Side-chain edits in a nanobody designed against a phage helix-turn-helix protein

The nanobody (VHH) covered a largely helical surface on a helix-turn-helix domain containing protein from an uncultured Caudovirales phage. This surface combined alanines and other aliphatic residues with charged side chains, and extended onto adjoining loops. All structures and outcomes described here were computational predictions for the interface, and none was measured.

Target sequence: MSSEIKAMNLPRQQAKLYAALASGTDVLIDDLFRILMDREPPKTAQQHLGPYIVKLNRRLQTHGMVVSPGALKRTYALKKLQVQK

Starting binder sequence: QVQLQESGGGTVQPGGSLKLSCSAAPEPGYIVDWMGWFRQAPGQEREFVAGIFLRTGITYYADSVKGRFTISRDNAMNAVYLQMNSVKAEDTAVYYCAALGGPIRGPSSPSILYWGQGTQVTVSS

Predicted structure:
């Protein structure tokens, strides 16, 4: 986690998303919204998060990672792409 | 810069409890958004244990510690605590406090992960 954050040079909002997603397995969309927007999530919270997830994924892909829907309902999870070395 | 100071490490029997503390000392113009704990056993990579977002109080835990460890905050003291209950031999490690933050200069300012020096926790078998 630490070297990825430094190497990706993440802006503050993307860094907060990454910290939440890297610190747990499945993360509730409502929690991600609260972390980013500091208010109660509306029913459209997932739509509001979309652009942030896309921007984060552009940075993560160069480091062998992706954020995608988690196993639990209304969650995202960080996944590592397997690279055999 | 953000300086971190850990305390509370030591030896504990299996099934016992231990509380770790970490205080953050950010320099003027620096903010800390998140604090957490990582651990590293000999011959292993540093792994995430628990984290908390200081503004919201939202917490996350590694699966291996869920139900046994609790992270909490004291925003007045810029401190977080890790309450370790029902400890197991596998919890033996150096525990590192970490903080995510950086200078308050604008929305595009890069974030930095700061590390403490580590504190040893040993679960005697």
């Amino acid at each position: 986690m630490s070297s990825e954050i430094k190497a990706m040079n993440l802006p503050r909002q993307q860094a907060k998303l990454y910290a939440a997603l890297a610190s747990g397995t499945d993360v509730l969309i409502d929690d991600l919204f609260r972390i980013l927007m500091d208010r109660e999530p509306p029913k459209t919270a997932q739509q509001h998060l979309g652009p942030y997830i896309v921007k984060l994924n552009r940075r993560l892909q160069t480091h062998g990672m992706v954020v995608s829907p988690g196993a639990l309902k209304r969650t995202y999870a960080l996944k590592k792409l397997q690279v055999q070395k | 810069q953000v300086q971190l100071q850990e305390s509370g490490g030591g030896t504990v029997q299996p099934g016992g409890s231990l509380k770790l503390s970490c205080s953050a000392a950010p320099e003027p113009g620096y903010i800390v958004d998140w604090m957490g704990w990582f651990r590293q056993a000999p011959g292993q990579e540093r792994e995430f244990v628990a984290g908390i977002f200081l503004r919201t109080g939202i917490t996350y835990y590694a699966d291996s510690v869920k139900g046994r460890f609790t992270i909490s905050r004291d925003n007045a003291m810029n401190a977080v605590y890790l309450q370790m209950n029902s400890v197991k031999a596998e919890d033996t490690a150096v525990y590192y406090c970490a903080a995510l933050g950086g200078p308050i200069r604008g929305p595009s300012s890069p974030s930095i992960l700061y590390w403490g020096q580590g504190t040893q926790v040993t679960v005697s078998s």

Residues were numbered sequentially along each chain, without an antibody numbering scheme. Each design was made from, and compared with, the current lead, which was initially the starting binder.

The predicted binding call for L100Q, in CDR3, was a large loss. The leucine had rested against target A15, and the glutamine design could not be placed on the target with confidence. A polar amide was probably a poor partner for the alanine methyl group, which offers no hydrogen bond in exchange for displaced water.

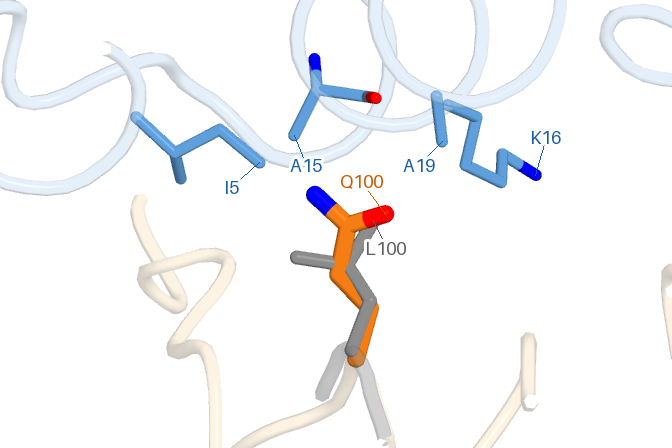
L100Q laid onto the earlier design's pose near target I5, A15, K16 and A19, with the old side chain gray, the new one orange and target residues blue. Each close-up shows one of several predicted models, with close polar atoms joined by dashes; the discussion ignores those that don't recur across predictions.

For binding to the target, R55Y in CDR2 was predicted to be strongly detrimental. The arginine had lain against target D38 and formed a salt bridge with it, whereas tyrosine gave no reliable binding mode. The edit both removed a charge and introduced a rigid ring, and this design alone could not separate the two effects.

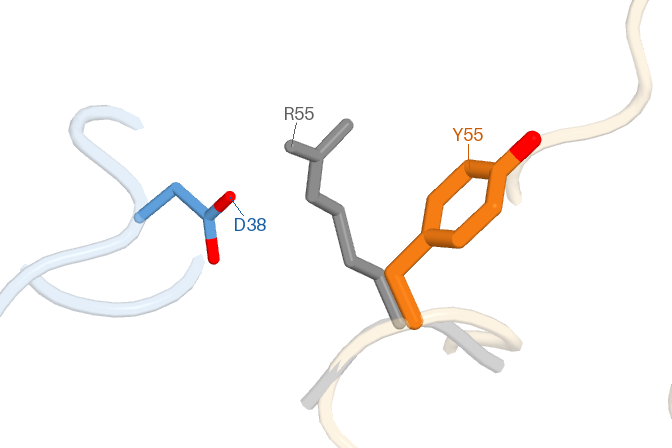
R55Y beside target D38.

Predicted affinity decreased following S111Y in CDR3. The serine had made a backbone-to-backbone hydrogen bond with target L10, and the placement of the edited binder was uncertain. Tyrosine has the same backbone groups, so its side chain may have acted indirectly by disturbing the close approach of the two chains.

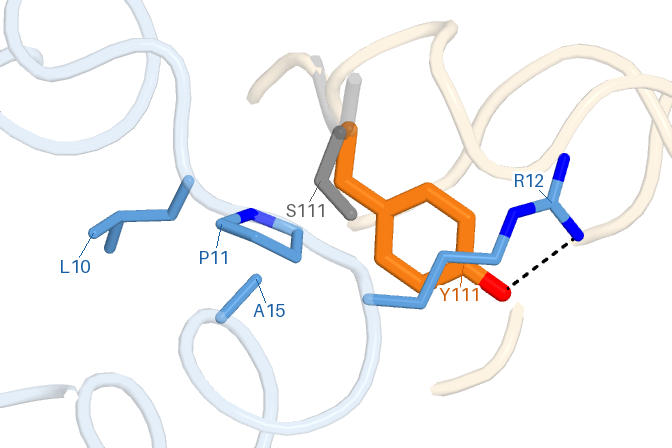
S111Y with target L10, P11, R12 and A15.

The computed result for D33M, in CDR1, was a large loss of binding. The aspartate had formed a salt bridge with target R12 and leaned against target K16. No dependable complex emerged with methionine, plausibly because a neutral side chain could not complement these basic residues.

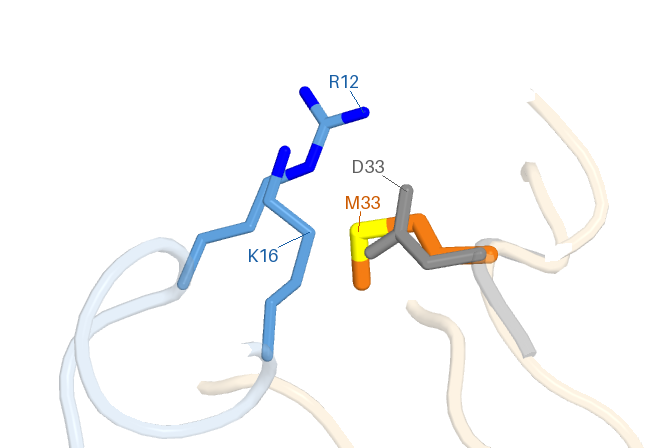
D33M overlaid on the earlier design's pose, with target R12 and K16.

F53S, in CDR2, was predicted to be highly damaging to binding. The phenyl ring had sat against target K16, A19, A20 and I35, and the serine design had no well-defined position. A small hydroxyl side chain would be expected to leave this mostly nonpolar patch uncovered.

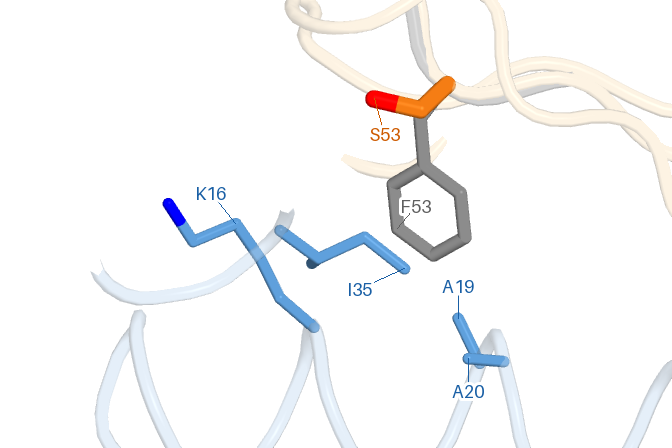
F53S superposed on the earlier design's pose, with target K16, A19, A20 and I35.

Relative to the current lead, modelled affinity fell following D33Y. The carboxylate that paired with target R12 was again removed, and the resulting complex was uncertain. The penalty was milder than with methionine, for reasons the contacts did not reveal, but both edits suggested a need for negative charge here.

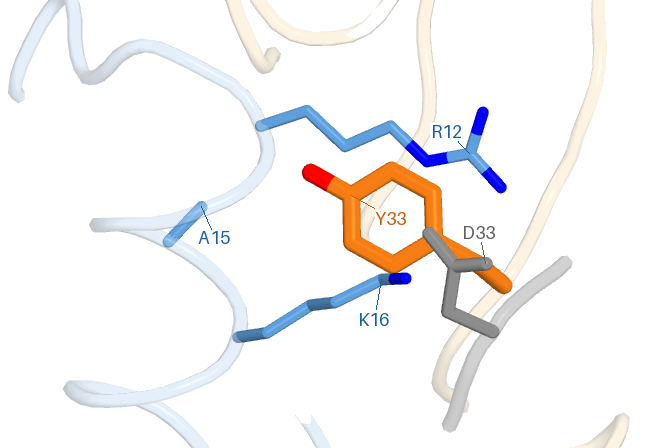
D33Y with target R12, A15 and K16.

The prediction for S111N was a large loss of binding. Without a trustworthy pose, the fate of the backbone hydrogen bond to target L10 was unknown. Asparagine fared worse than the bulkier tyrosine, so size alone was not the explanation, and serine may have suited the local loop conformation better than either.

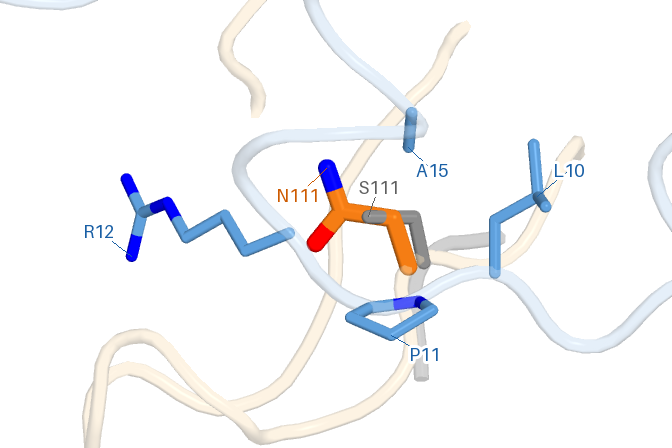
S111N with target L10, P11, R12 and A15.

For modelled binding, F53W was strongly detrimental. Tryptophan preserved aromatic character, yet the binder no longer settled convincingly on the target. The larger indole may not have fitted the space that phenylalanine had occupied over target A19 and A20.

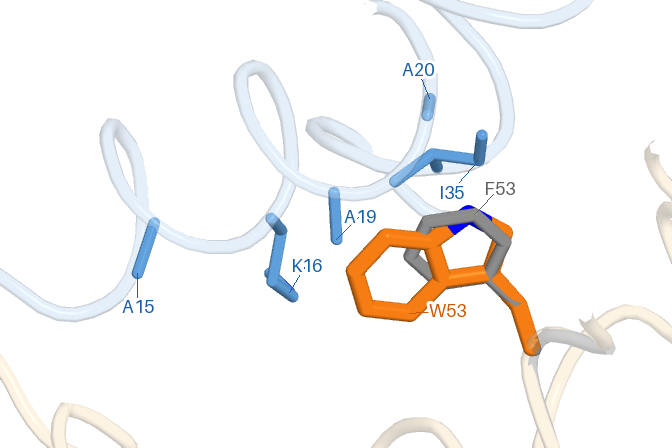
F53W laid onto the earlier design's pose, with target A15, K16, A19, A20 and I35.

Predicted affinity dropped sharply following I58K in CDR2. The isoleucine had nestled against target D31, R34 and I35, and no reliable arrangement was found with lysine. Although lysine could in principle pair with target D31, the loss of branched hydrocarbon and the nearby positive charge of target R34 probably counted for more.

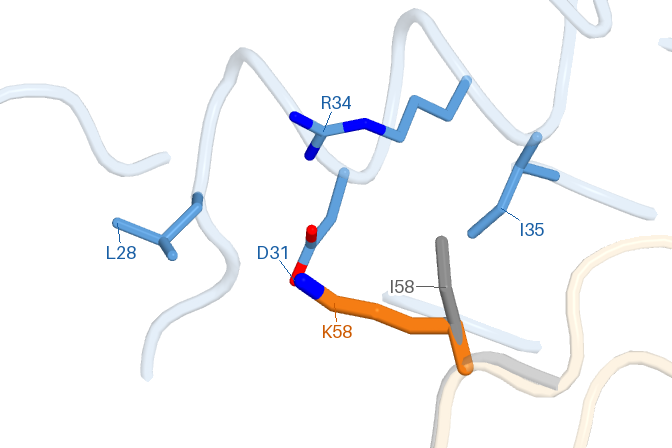
I58K overlaid on the earlier design's pose, with target L28, D31, R34 and I35.

The computed binding call for F53M was a large loss. The ring's contacts with target K16, A19, A20 and I35 gave way to a poorly defined interface. Methionine is nonpolar but flexible, which suggested that hydrophobicity alone was insufficient at this position.

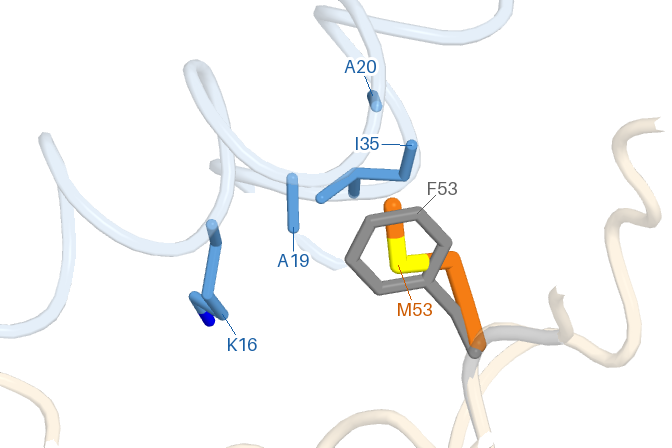
F53M superposed on the earlier design's pose, with target K16, A19, A20 and I35.

For binding to the target, Y60F in CDR2 was predicted to be strongly beneficial. The tyrosine had contacted target A20, S23 and V27 and formed a hydrogen bond with target D31. Phenylalanine gave up that bond and the contact with target S23, retained target A20 and V27, and newly reached target I35. Removing the hydroxyl apparently let the ring settle more fully onto nonpolar surface, and a hydrogen bond that competes with water may have been worth little. This design became the current lead.

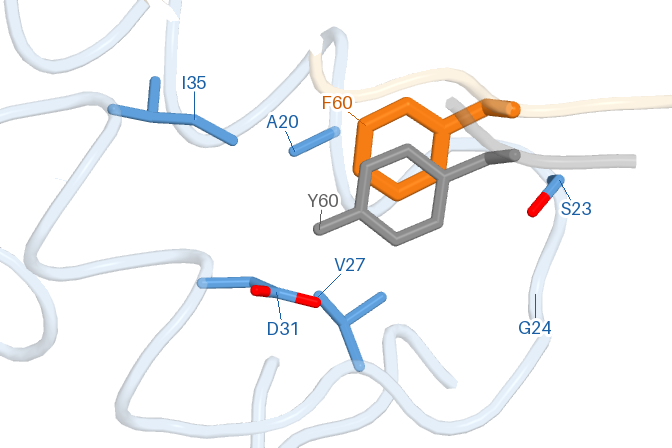
Y60F with target A20, S23, G24, V27, D31 and I35.

With the Y60F design as reference, predicted affinity was maintained following R55S. The salt bridge to target D38 disappeared, and serine only grazed that residue. The charge pair therefore seemed dispensable, at least in this background. The earlier loss with tyrosine may have reflected its bulky ring, although that edit was made in a different lead. The current lead kept R55.

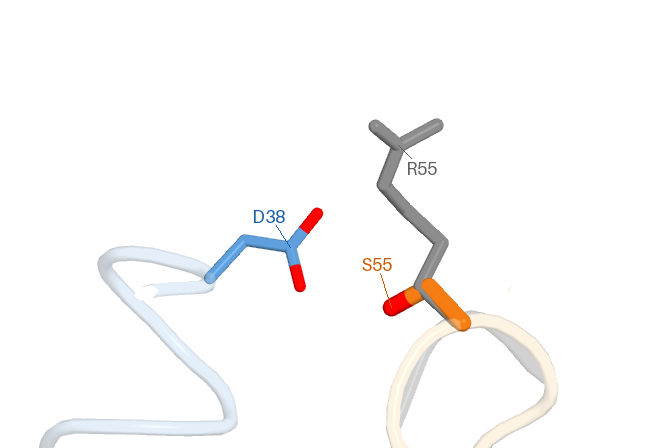
R55S beside target D38.

The predicted outcome of F53L was a large loss of binding. The leucine design could not be positioned reliably, even with binder F60 present. A shorter, branched side chain probably could not span the surface from target K16 to target I35 as the flat ring had.

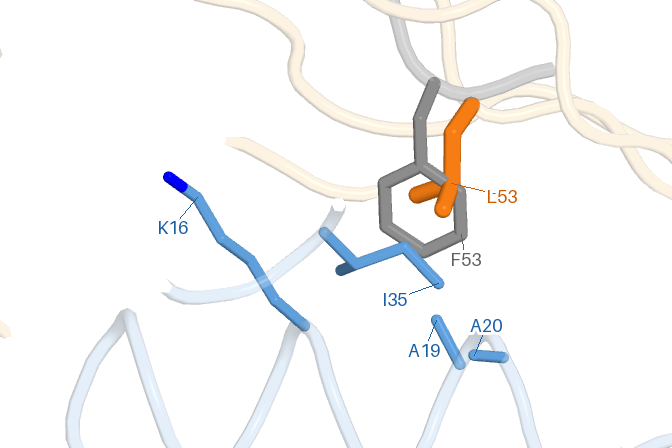
F53L with target K16, A19, A20 and I35.

I58V was computed to be very unfavorable for binding. Where isoleucine had fitted against target D31, R34 and I35, valine made only marginal contact with target I35. The two side chains differ by a single methylene group, so the packing appeared to depend on the full reach of isoleucine. Taken with the lysine result, this pointed to a need for both nonpolar character and suitable length.

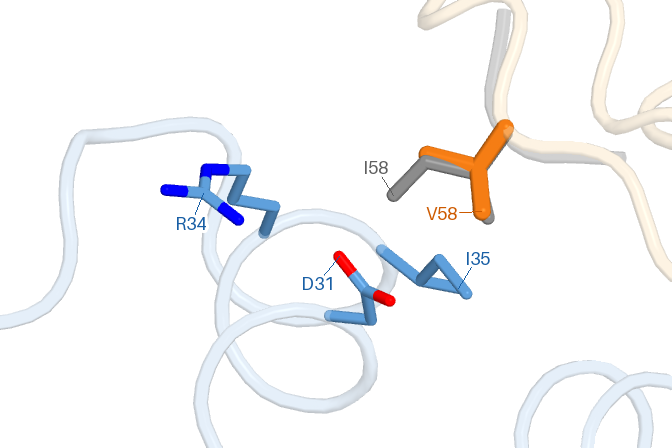
I58V with target D31, R34 and I35.

Modelled affinity decreased greatly following F53I. No credible complex replaced the one in which phenylalanine had covered target A19 and A20. As smaller, larger and aliphatic replacements had all fared badly, the site seemed to select for the size and flatness of a phenyl ring.

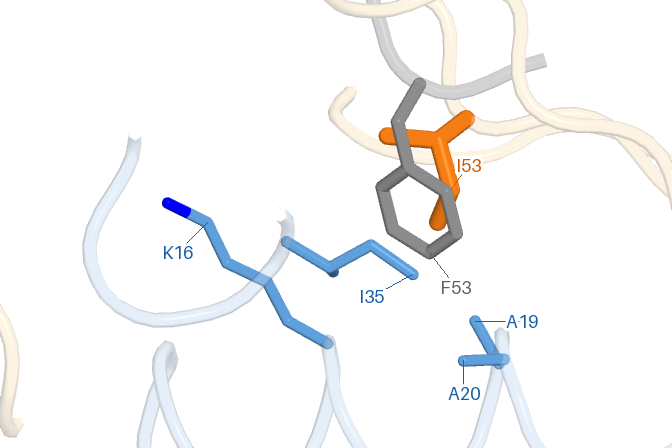
F53I with target K16, A19, A20 and I35.

The binding call for F60L was a large predicted loss. Leucine still met target A20 but no longer packed against target V27 or I35. The advantage of phenylalanine thus probably came from an extended nonpolar face that leucine was too short to supply, and the current lead retained F60.

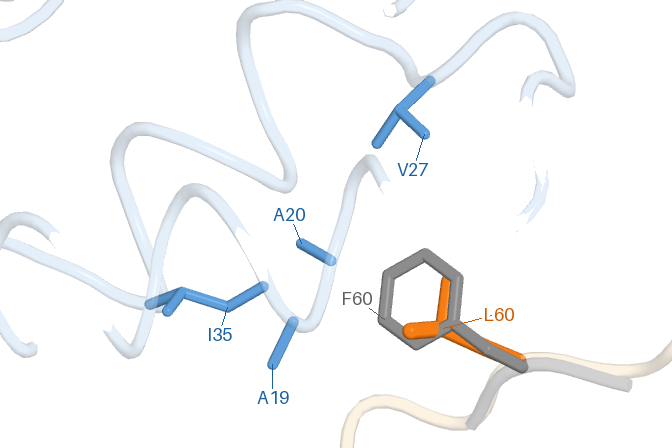
F60L with target A19, A20, V27 and I35.

For predicted binding, P110R in CDR3 was beneficial. Proline had only brushed target N9, L10 and P11, whereas arginine lay against target N9 and P11. The gain came even though the new positive charge sat near target R59 and binder D33 lost its packing against target R12, while keeping the salt bridge. The longer side chain may have helped by covering more of the target loop, and release of the proline backbone constraint may also have contributed. This design became the current lead.

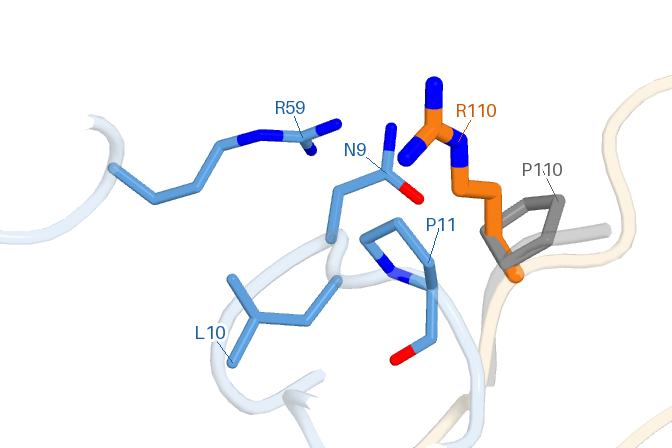
P110R with target N9, L10, P11 and R59.

Computed affinity was essentially unchanged following R110I. Isoleucine contacted target N9, L10 and P11, removed the like charge near target R59, and restored the packing of binder D33 against target R12. The contacts did not explain why these changes brought no further gain. The similar outcomes for arginine and isoleucine suggested that positive charge was not required here. The current lead kept R110.

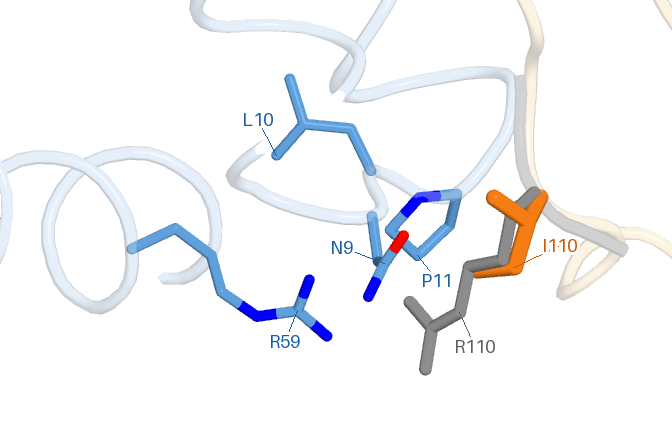
R110I with target N9, L10, P11 and R59.

The best design overall carried Y60F and P110R. It was predicted to bind far better than the starting binder, and its interface was modelled with confidence.

Final binder sequence: QVQLQESGGGTVQPGGSLKLSCSAAPEPGYIVDWMGWFRQAPGQEREFVAGIFLRTGITFYADSVKGRFTISRDNAMNAVYLQMNSVKAEDTAVYYCAALGGPIRGPSSRSILYWGQGTQVTVSS

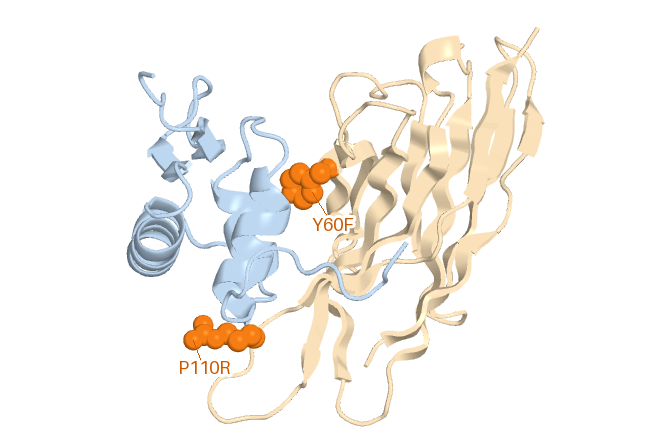
The whole final complex, with the target pale blue, the binder pale orange and the side chains that differ from the start shown as orange spheres.

The predictions favored a binder whose CDR2 fitted closely over the nonpolar surface formed by target A19, A20, V27 and I35, with phenylalanine at binder positions 53 and 60 and isoleucine at 58. Around this core, they favored aspartate at binder position 33 facing target R12 and K16, leucine at 100 against target A15, and serine at 111, where the backbone bonded to target L10. Binder position 110 did best with a side chain that reached target N9 and P11, whether arginine or isoleucine, while position 55 accepted arginine or serine. In the binder, the predictions argued against changing the ring at 53, shortening or charging 58, and placing a hydroxyl-bearing ring or a shorter side chain at 60. They also disfavored neutralizing 33, putting a polar amide at 100, enlarging 111 and introducing tyrosine at 55.